Designing an antibody Fv against the copper chaperone CopZ

The target is the copper chaperone CopZ from Clostridia.

Target sequence: MEKKLLIEGMSCNHCVNHVRTALTEDIKGVEVREVSLDGKYAIVNMDDSVKEEELKALIEDLGFQLIAIQ

Starting heavy chain (HC) and light chain (LC), each numbered sequentially: VH: QVQLQQSGPGLVKPSQTLSLTCGISGDSITSTHISWNWLRQSPSRGLEWLGRTVQGLFPRNDYAVSMKSRITINPDTSRNQFSLQLNSVTPEDTAVYYCARYYRYGSDGDPEGFDVWGRGTLVTVSS VL: QSVLTQPPSASGTPGQRVTISCSGSSSNIELDPVNWYQQVPGKPPKLLIYYNDERPSGVSDRFSGSKSGTSASLAISGLQSEDEADYYCEAWDLSLRAWVFGGGTKLTVL

Folding the sequences together gives this model.
């Protein structure tokens, strides 16, 4: 349902847009509510079909680290 | 230096299938953070995005809703190329067709957009 | 017609500054970066401005972009005869899940 993704390594102007775009376009069943550079998180609505290993792989592919899903 | 080389017939009869191929040199179709796109341009409709293939971590094809019932994009990773098939064409499909690279997640100096284009292929749909 | 609205034409004399507008909506320009393309007759479009106001390597600093709300603008300073071309804005549209383009602006250099 609603989840908080804790992300390390977002330090650039385009990072927020990259995270938002990747989560929106590359994985089905994820809707982005907020990405916070200062807070180091993304808040999403995701359905039960979304695999956590795919989220981790996507975030790491962008050059960041997925620390936790809350 | 990245170049896109288009090939395919320039004349197609109504109701037939339009087929074009785009070869990639200087880059890989599987490069991360890149999508490989087909677009077209006509005087009446201007520039239209038709669809794309994304390879790498989450391979997929995305198509414009208006084209979805007639379009297929086929990546060929072994030949480093991708194709367009548009079924059941009408004269309304007459246009210059382009393939283009979209650089999705750039770092310093990488332009995020349709940064490399093929030369274009005029396809005329006529009896 | 076009999801993004541009004036169909613009003109200026050498040395002038000309602007070309691009009007969109809350589903595209308000949310996503705007790109601009220059197209000389007989050639494919060329990426001119990306991410609202950034220039690719090799693009003159006479070209600049800006965005406010649901609108974007391309400015060309020190107008030159080789600037005569068609100019297109582009953005991702969240509702259509597609890249959308403006109808284009034909710039004439008098």
């Amino acid at each position: 349902m609603e989840k908080k993704l804790l992300i390390e390594g977002m330090s650039c102007n385009h990072c927020v847009n990259h995270v938002r775009t990747a989560l929106t376009e590359d994985i089905k069943g994820v809707e982005v509510r907020e990405v916070s550079l200062d807070g180091k998180y993304a808040i999403v609505n995701m359905d039960d079909s979304v695999k956590e290993e795919e989220l981790k792989a996507l975030i790491e592919d962008l050059g960041f680290q997925l620390i936790a899903i809350q | 230096q990245v170049q896109l080389q288009q090939s395919g017939p320039g004349l197609v009869k109504p109701s037939q299938t339009l087929s074009l191929t785009c070869g990639i040199s200087g880059d890989s179709i599987t490069s991360t953070h890149i999508s490989w796109n087909w677009l077209r341009q006509s005087p009446s409709r201007g520039l239209e995005w038709l669809g794309r293939t994304v390879q790498g971590l989450f391979p997929r094809n995305d198509y414009a809703v208006s084209m979805k019932s007639r379009i297929t994009i086929n990546p060929d990773t072994s030949r480093n190329q991708f194709s367009l098939q548009l079924n059941s064409v009408t004269p309304e499909d007459t246009a210059v067709y382009y393939c283009a690279r979209y650089y999705r997640y750039g770092s310093d100096g990488d332009p995020e957009g349709f940064d490399v284009w093929g030369r274009g292929t005029l396809v005329t749909v006529s009896s | 017609q076009s999801v993004l609205t541009q004036p169909p034409s613009a003109s200026g004399t050498p040395g002038q500054r000309v602007t070309i507008s691009c009007s969109g909506s809350s589903s595209n320009i308000e949310l996503d970066p705007v790109n601009w393309y220059q197209q000389v007759p007989g050639k494919p479009p060329k990426l001119l401005i990306y991410y609202n106001d950034e220039r690719p390597s090799g693009v003159s600093d006479r070209f600049s972009g800006s965005k406010s709300g649901t609108s974007a603008s391309l400015a060309i300073s020190g107008l030159q005869s080789e600037d005569e071309a068609d100019y297109y804005c582009e953005a991702w549209d969240l509702s259509l899940r597609a890249w959308v383009f403006g109808g284009g602006t034909k710039l004439t250099v008098l």

All structures and binding changes described here are computational predictions, not experimental observations.

Variant 1. With LC W92R/L94D applied, binding is predicted to improve, making this the running best. The old side chains only graze target E25 and T24 (residues without HC or LC are the target's). Now LC R92 forms a salt bridge with E25 and LC D94 another with R20, although HC E112 loses its hydrogen bond to H14. Giving charged target residues polar partners probably helps, but neither edit can be credited alone.

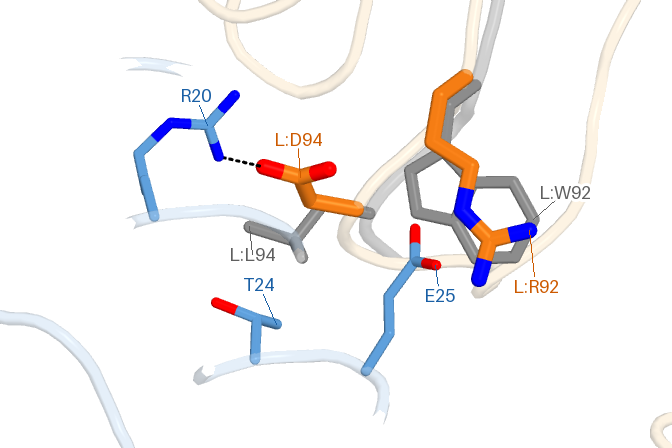
LC W92R/L94D beside target R20, T24 and E25, with old side chains gray, new ones orange and target residues blue. The close-ups each come from a single predicted structure, whose polar contacts are dashed; some don't hold up in repeat predictions, and the text doesn't count them.

Variant 2. The binder with HC T32R and LC W99S is predicted to outbind the running best, and both edits are kept. HC T32 hardly reaches D61, whereas the longer, positive arginine pairs with its carboxylate and hydrogen-bonds to its backbone. This is the likelier source of the gain, since LC 99 makes no stable target contact either way, but an indirect effect remains possible.

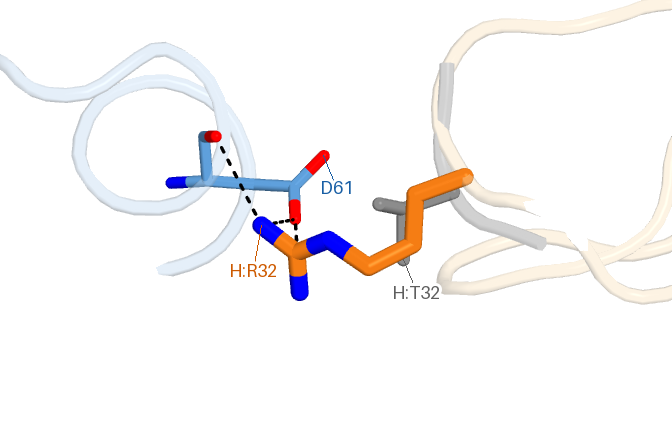
HC T32R beside target D61.

Variant 3. Given HC F58M and LC L31R, affinity is expected to stay put, and the running best stands. Methionine retains the phenylalanine's contact with E54 but loses L58. LC 31 bonds to R20 through its own backbone, which may explain why a different side chain is tolerated.

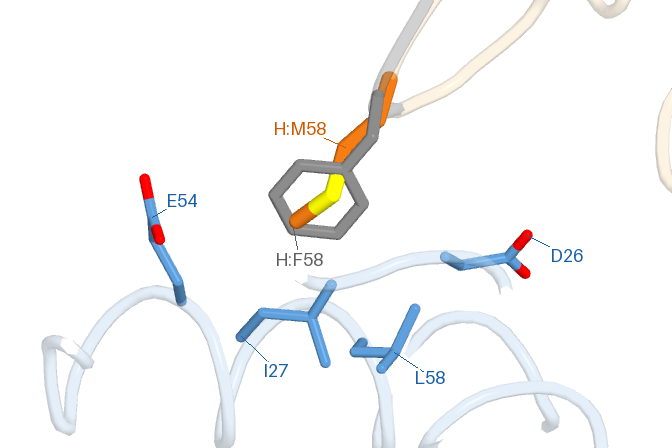
HC F58M with target D26, I27, E54 and L58.

Variant 4. The prediction for HC R52Y/E112Y and LC P33A/Y51F is a large setback, so the edits are dropped. HC Y52 offers E25 a hydrogen bond instead of a salt bridge, HC 112 shifts its hydrogen bond from H18 to N17, and LC A33 loses most of proline's packing against N17. LC F51 still rests on H14 and N17, so suspicion falls on the other three edits.

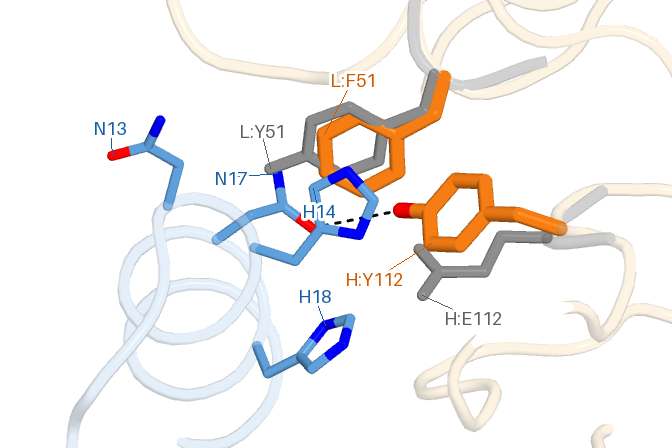
LC Y51F and HC E112Y with target N13, H14, N17 and H18.

Variant 5. Once HC E112D and LC R92L are made, the modelled interaction is undermined, and neither is kept. The shorter aspartate still hydrogen-bonds to H18 but no longer packs against it. Leucine lies against T21 and E25 but cannot replace arginine's salt bridge to E25. Either loss could be responsible.

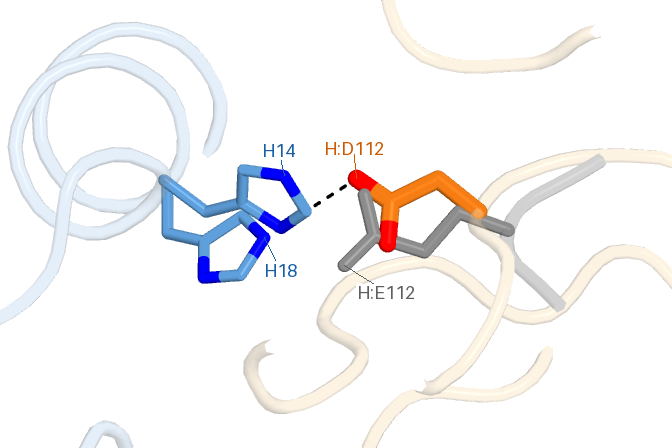
HC E112D beside target H14 and H18.

Variant 6. With LC Y51F/R92N applied, predicted binding is maintained, leaving the running best unchanged. Phenylalanine covers H14 and N17 as tyrosine does, suggesting the hydroxyl is dispensable. Asparagine replaces the salt bridge to E25 with a hydrogen bond, so a neutral polar partner may suffice at LC 92.

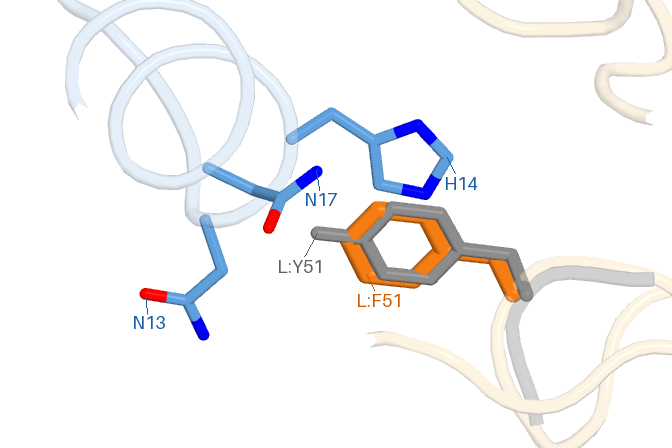
LC Y51F with target N13, H14, N17 and H18.

Variant 7. The binder with HC F58L and LC D32E roughly matches the running best in the model and does not replace it. HC L58 loses the ring's contacts with target E54 and L58, but HC L57 picks up the latter, perhaps compensating. LC 32 trades its salt bridge with R20 for a hydrogen bond to N17. LC D94 also lets go of R20, so those bridges appear replaceable.

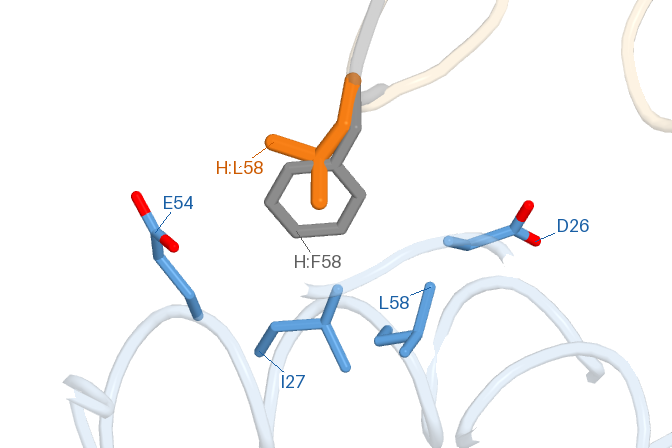
HC F58L with target D26, I27, E54 and L58.

Variant 8. Given HC S35A/R60H/Y105W and LC E30G, affinity is expected to increase, and all four edits carry forward. Like tyrosine, HC W105 sits against H18, A22 and L62, but it hydrogen-bonds to T21 instead of D26 and the A22 backbone. HC H60 stays against D26 without arginine's salt bridge, while HC 35 and LC 30 have no lasting target contact. The larger indole may suit this partly nonpolar helical patch, though its effect is not isolated.

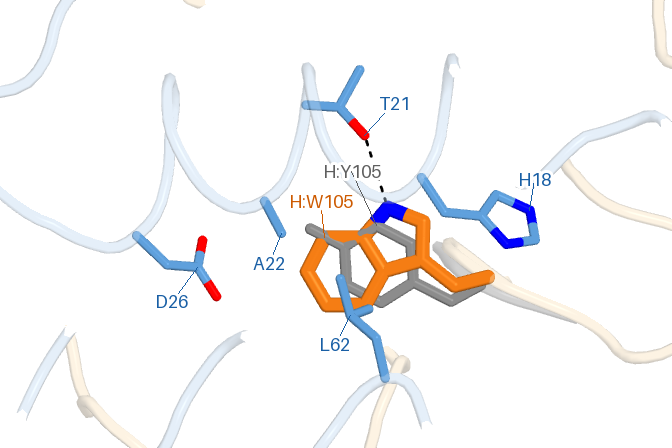
HC Y105W among target H18, T21, A22, D26 and L62.

Variant 9. For HC E112R and LC R97M, the computed result is a large setback, and both are discarded. Replacing glutamate with a long, positive side chain removes the hydrogen bond to H18. Methionine touches T24 and E25 but cannot donate arginine's hydrogen bonds to their backbones. Both polar losses plausibly contribute.

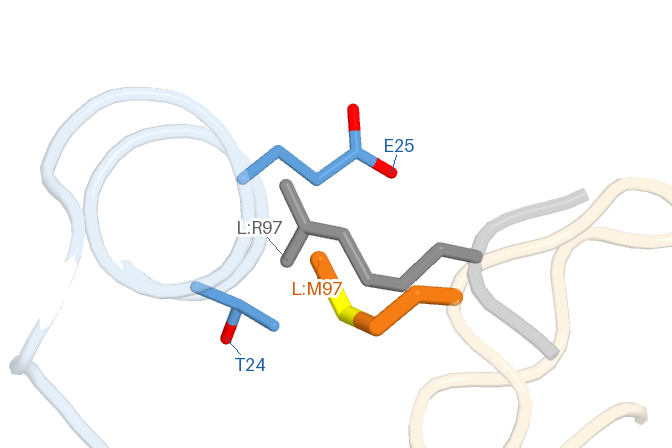
LC R97M beside target T24 and E25.

Variant 10. Once HC R104N and LC Y51L are made, the predicted interaction is severely undermined, so the running best stays. HC 104 gives up salt bridges to both E25 and D26, making only a hydrogen bond from its backbone to H18. Leucine keeps tyrosine's contact with H14 but misses N17, and HC W105 loses its bond to T21 and its packing on A22. Losing the charge and losing the ring may both matter.

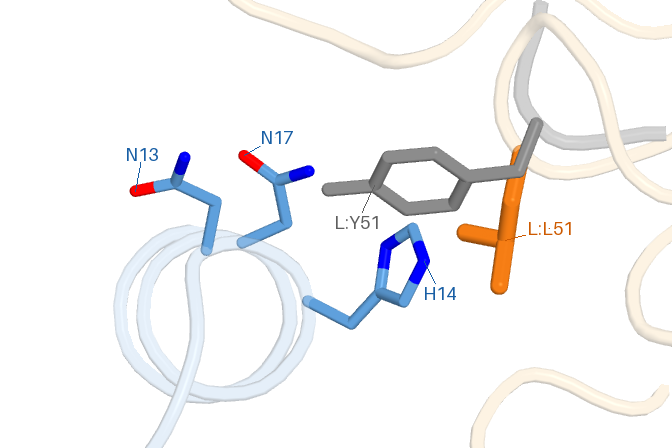
LC Y51L with target N13, H14, N17 and H18.

Variant 11. With HC F58H and LC L31I applied, binding is predicted to fall, and the pair is set aside. Histidine retains E54 but loses phenylalanine's contacts with I27 and L58. Isoleucine preserves the backbone bond to R20 and adds packing. Since methionine and leucine also shed contacts at HC 58 yet are tolerated, histidine's polarity may be the problem.

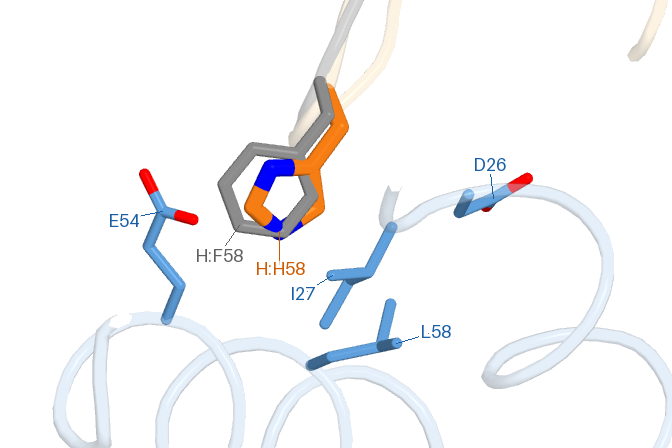
HC F58H with target D26, I27, E54 and L58.

Variant 12. The binder with HC L57G and LC Y51E is expected to underperform the running best and is not kept. Glycine removes all of leucine's packing against A57, L58 and D61. Glutamate swaps the ring's coverage of H14 and N17 for a hydrogen bond to H14, while LC E54 loses its own bond there. Reduced packing at either site is a plausible cause.

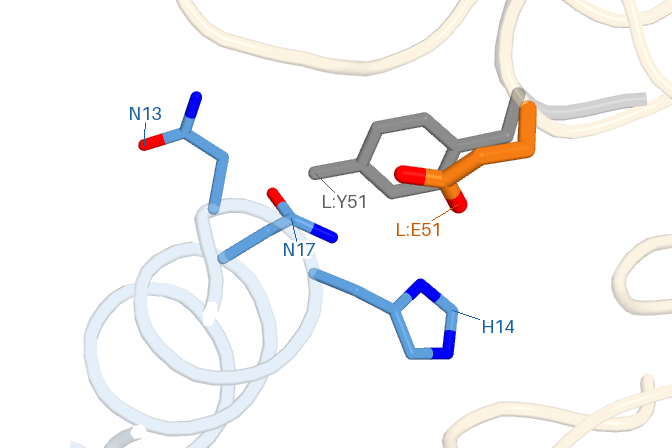
LC Y51E with target N13, H14 and N17.

Variant 13. Given HC V54A/R104K and LC L31Y/R92S, computed affinity decreases, and the edits are dropped. Lysine keeps the salt bridge to D26 but not E25, and serine barely reaches E25, which thus loses two charged partners. That seems more important than losing HC V54's glancing contact with D26 or changing LC 31, whose backbone still bonds to R20.

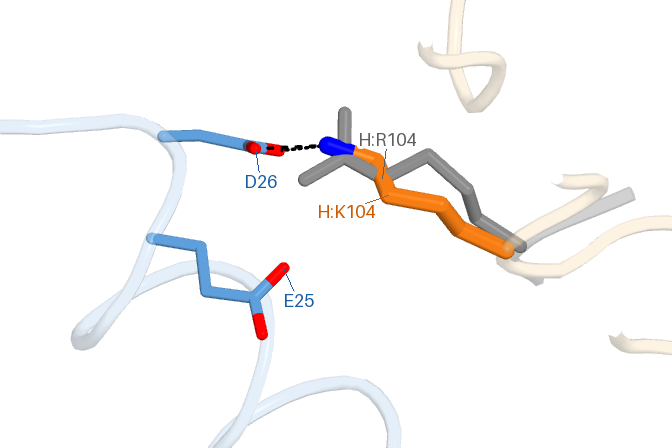
HC R104K beside target E25 and D26.

Variant 14. HC W105Y/E112D and LC E54D/D94L add up to a predicted setback, so none is retained. Tyrosine recovers its earlier contacts, but the shortened acids, HC D112 and LC D54, lose their hydrogen bonds to H18 and H14 respectively. LC 94 exchanges its R20 salt bridge for packing on T24. The histidines may need glutamate's reach, although the two reversions could also contribute.

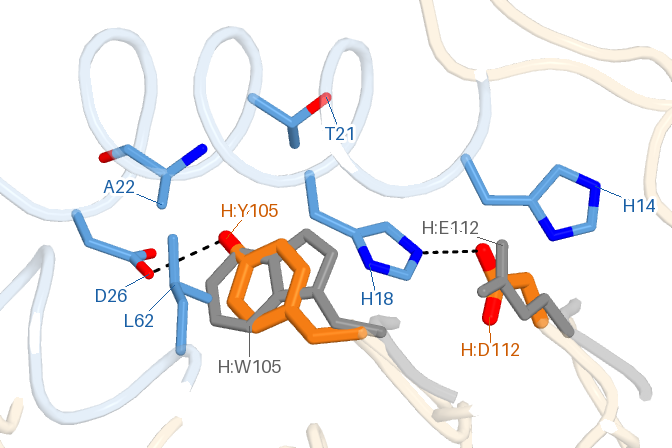
HC W105Y/E112D with target H14, H18, T21, A22, D26 and L62.

Variant 15. Once LC Y51F/R92K is made, the modelled interaction is preserved, and the running best remains. The ring again lies on H14 and N17. Lysine keeps the E25 salt bridge and adds packing against T21 and E25, consistent with LC 92 accepting several side chains that can bond to this glutamate.

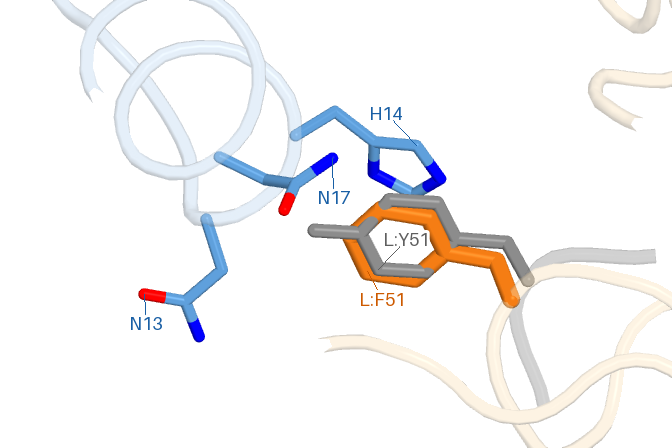
LC Y51F with target N13, H14 and N17.

Variant 16. With HC H60R and LC P33Y applied, predicted binding is reduced, and neither edit is adopted. Arginine restores the D26 salt bridge and bonds to the E25 backbone, though LC R97 loses its own bond there. Tyrosine only brushes N17, where proline packs. These losses may outweigh the added salt bridge.

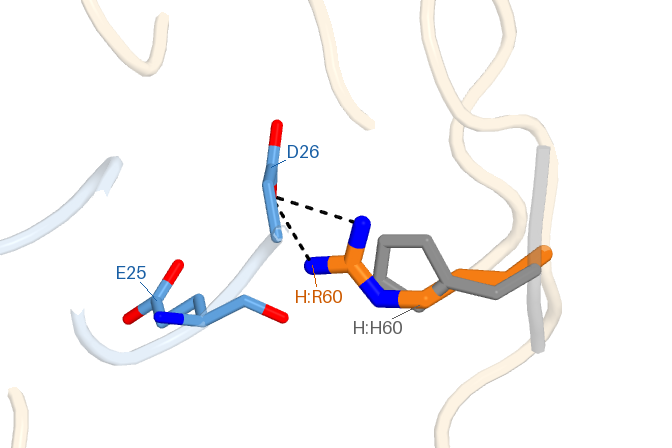
HC H60R beside target E25 and D26.

The best design overall is variant 8, predicted to bind far better than the start. It carries HC T32R/S35A/R60H/Y105W and LC E30G/W92R/L94D/W99S.

Final sequences: VH: QVQLQQSGPGLVKPSQTLSLTCGISGDSITSRHIAWNWLRQSPSRGLEWLGRTVQGLFPHNDYAVSMKSRITINPDTSRNQFSLQLNSVTPEDTAVYYCARYYRWGSDGDPEGFDVWGRGTLVTVSS VL: QSVLTQPPSASGTPGQRVTISCSGSSSNIGLDPVNWYQQVPGKPPKLLIYYNDERPSGVSDRFSGSKSGTSASLAISGLQSEDEADYYCEARDDSLRASVFGGGTKLTVL

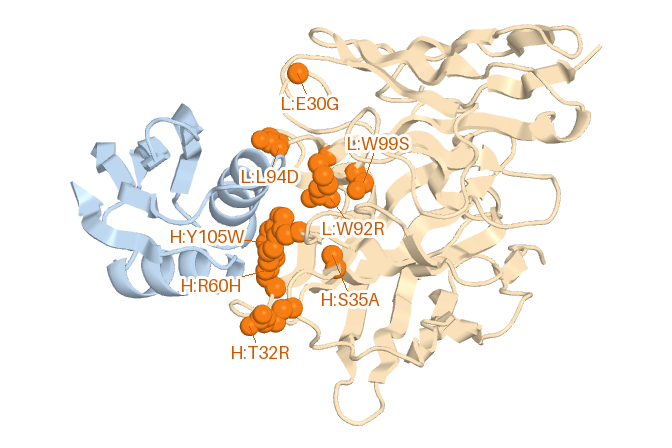
The final complex, with the target pale blue, the binder pale orange and side chains that differ from the start as orange spheres.

Because every variant combines edits, the preferences at single positions are inferences. The predictions favor positive side chains facing the target's acids: arginine at HC 52 and HC 104 for the E25/D26 patch, and at HC 32, beside HC H33, for D61. They also favor LC R97 for the T24 and E25 backbones, and arginine, lysine or asparagine at LC 92 for E25. LC D32 and LC D94 pair with R20, though these bridges seem less essential.

For packing, the predictions favor tryptophan at HC 105, leucine at HC 57, a hydrophobic residue at HC 58, proline at LC 33, and tyrosine or phenylalanine at LC 51. Glutamates at HC 112 and LC 54 suit H18 and H14. The changes to avoid are shortening those glutamates, reversing the charge at HC 112, stripping E25 of its polar partners, and replacing the packing residues with glycine or strongly polar side chains.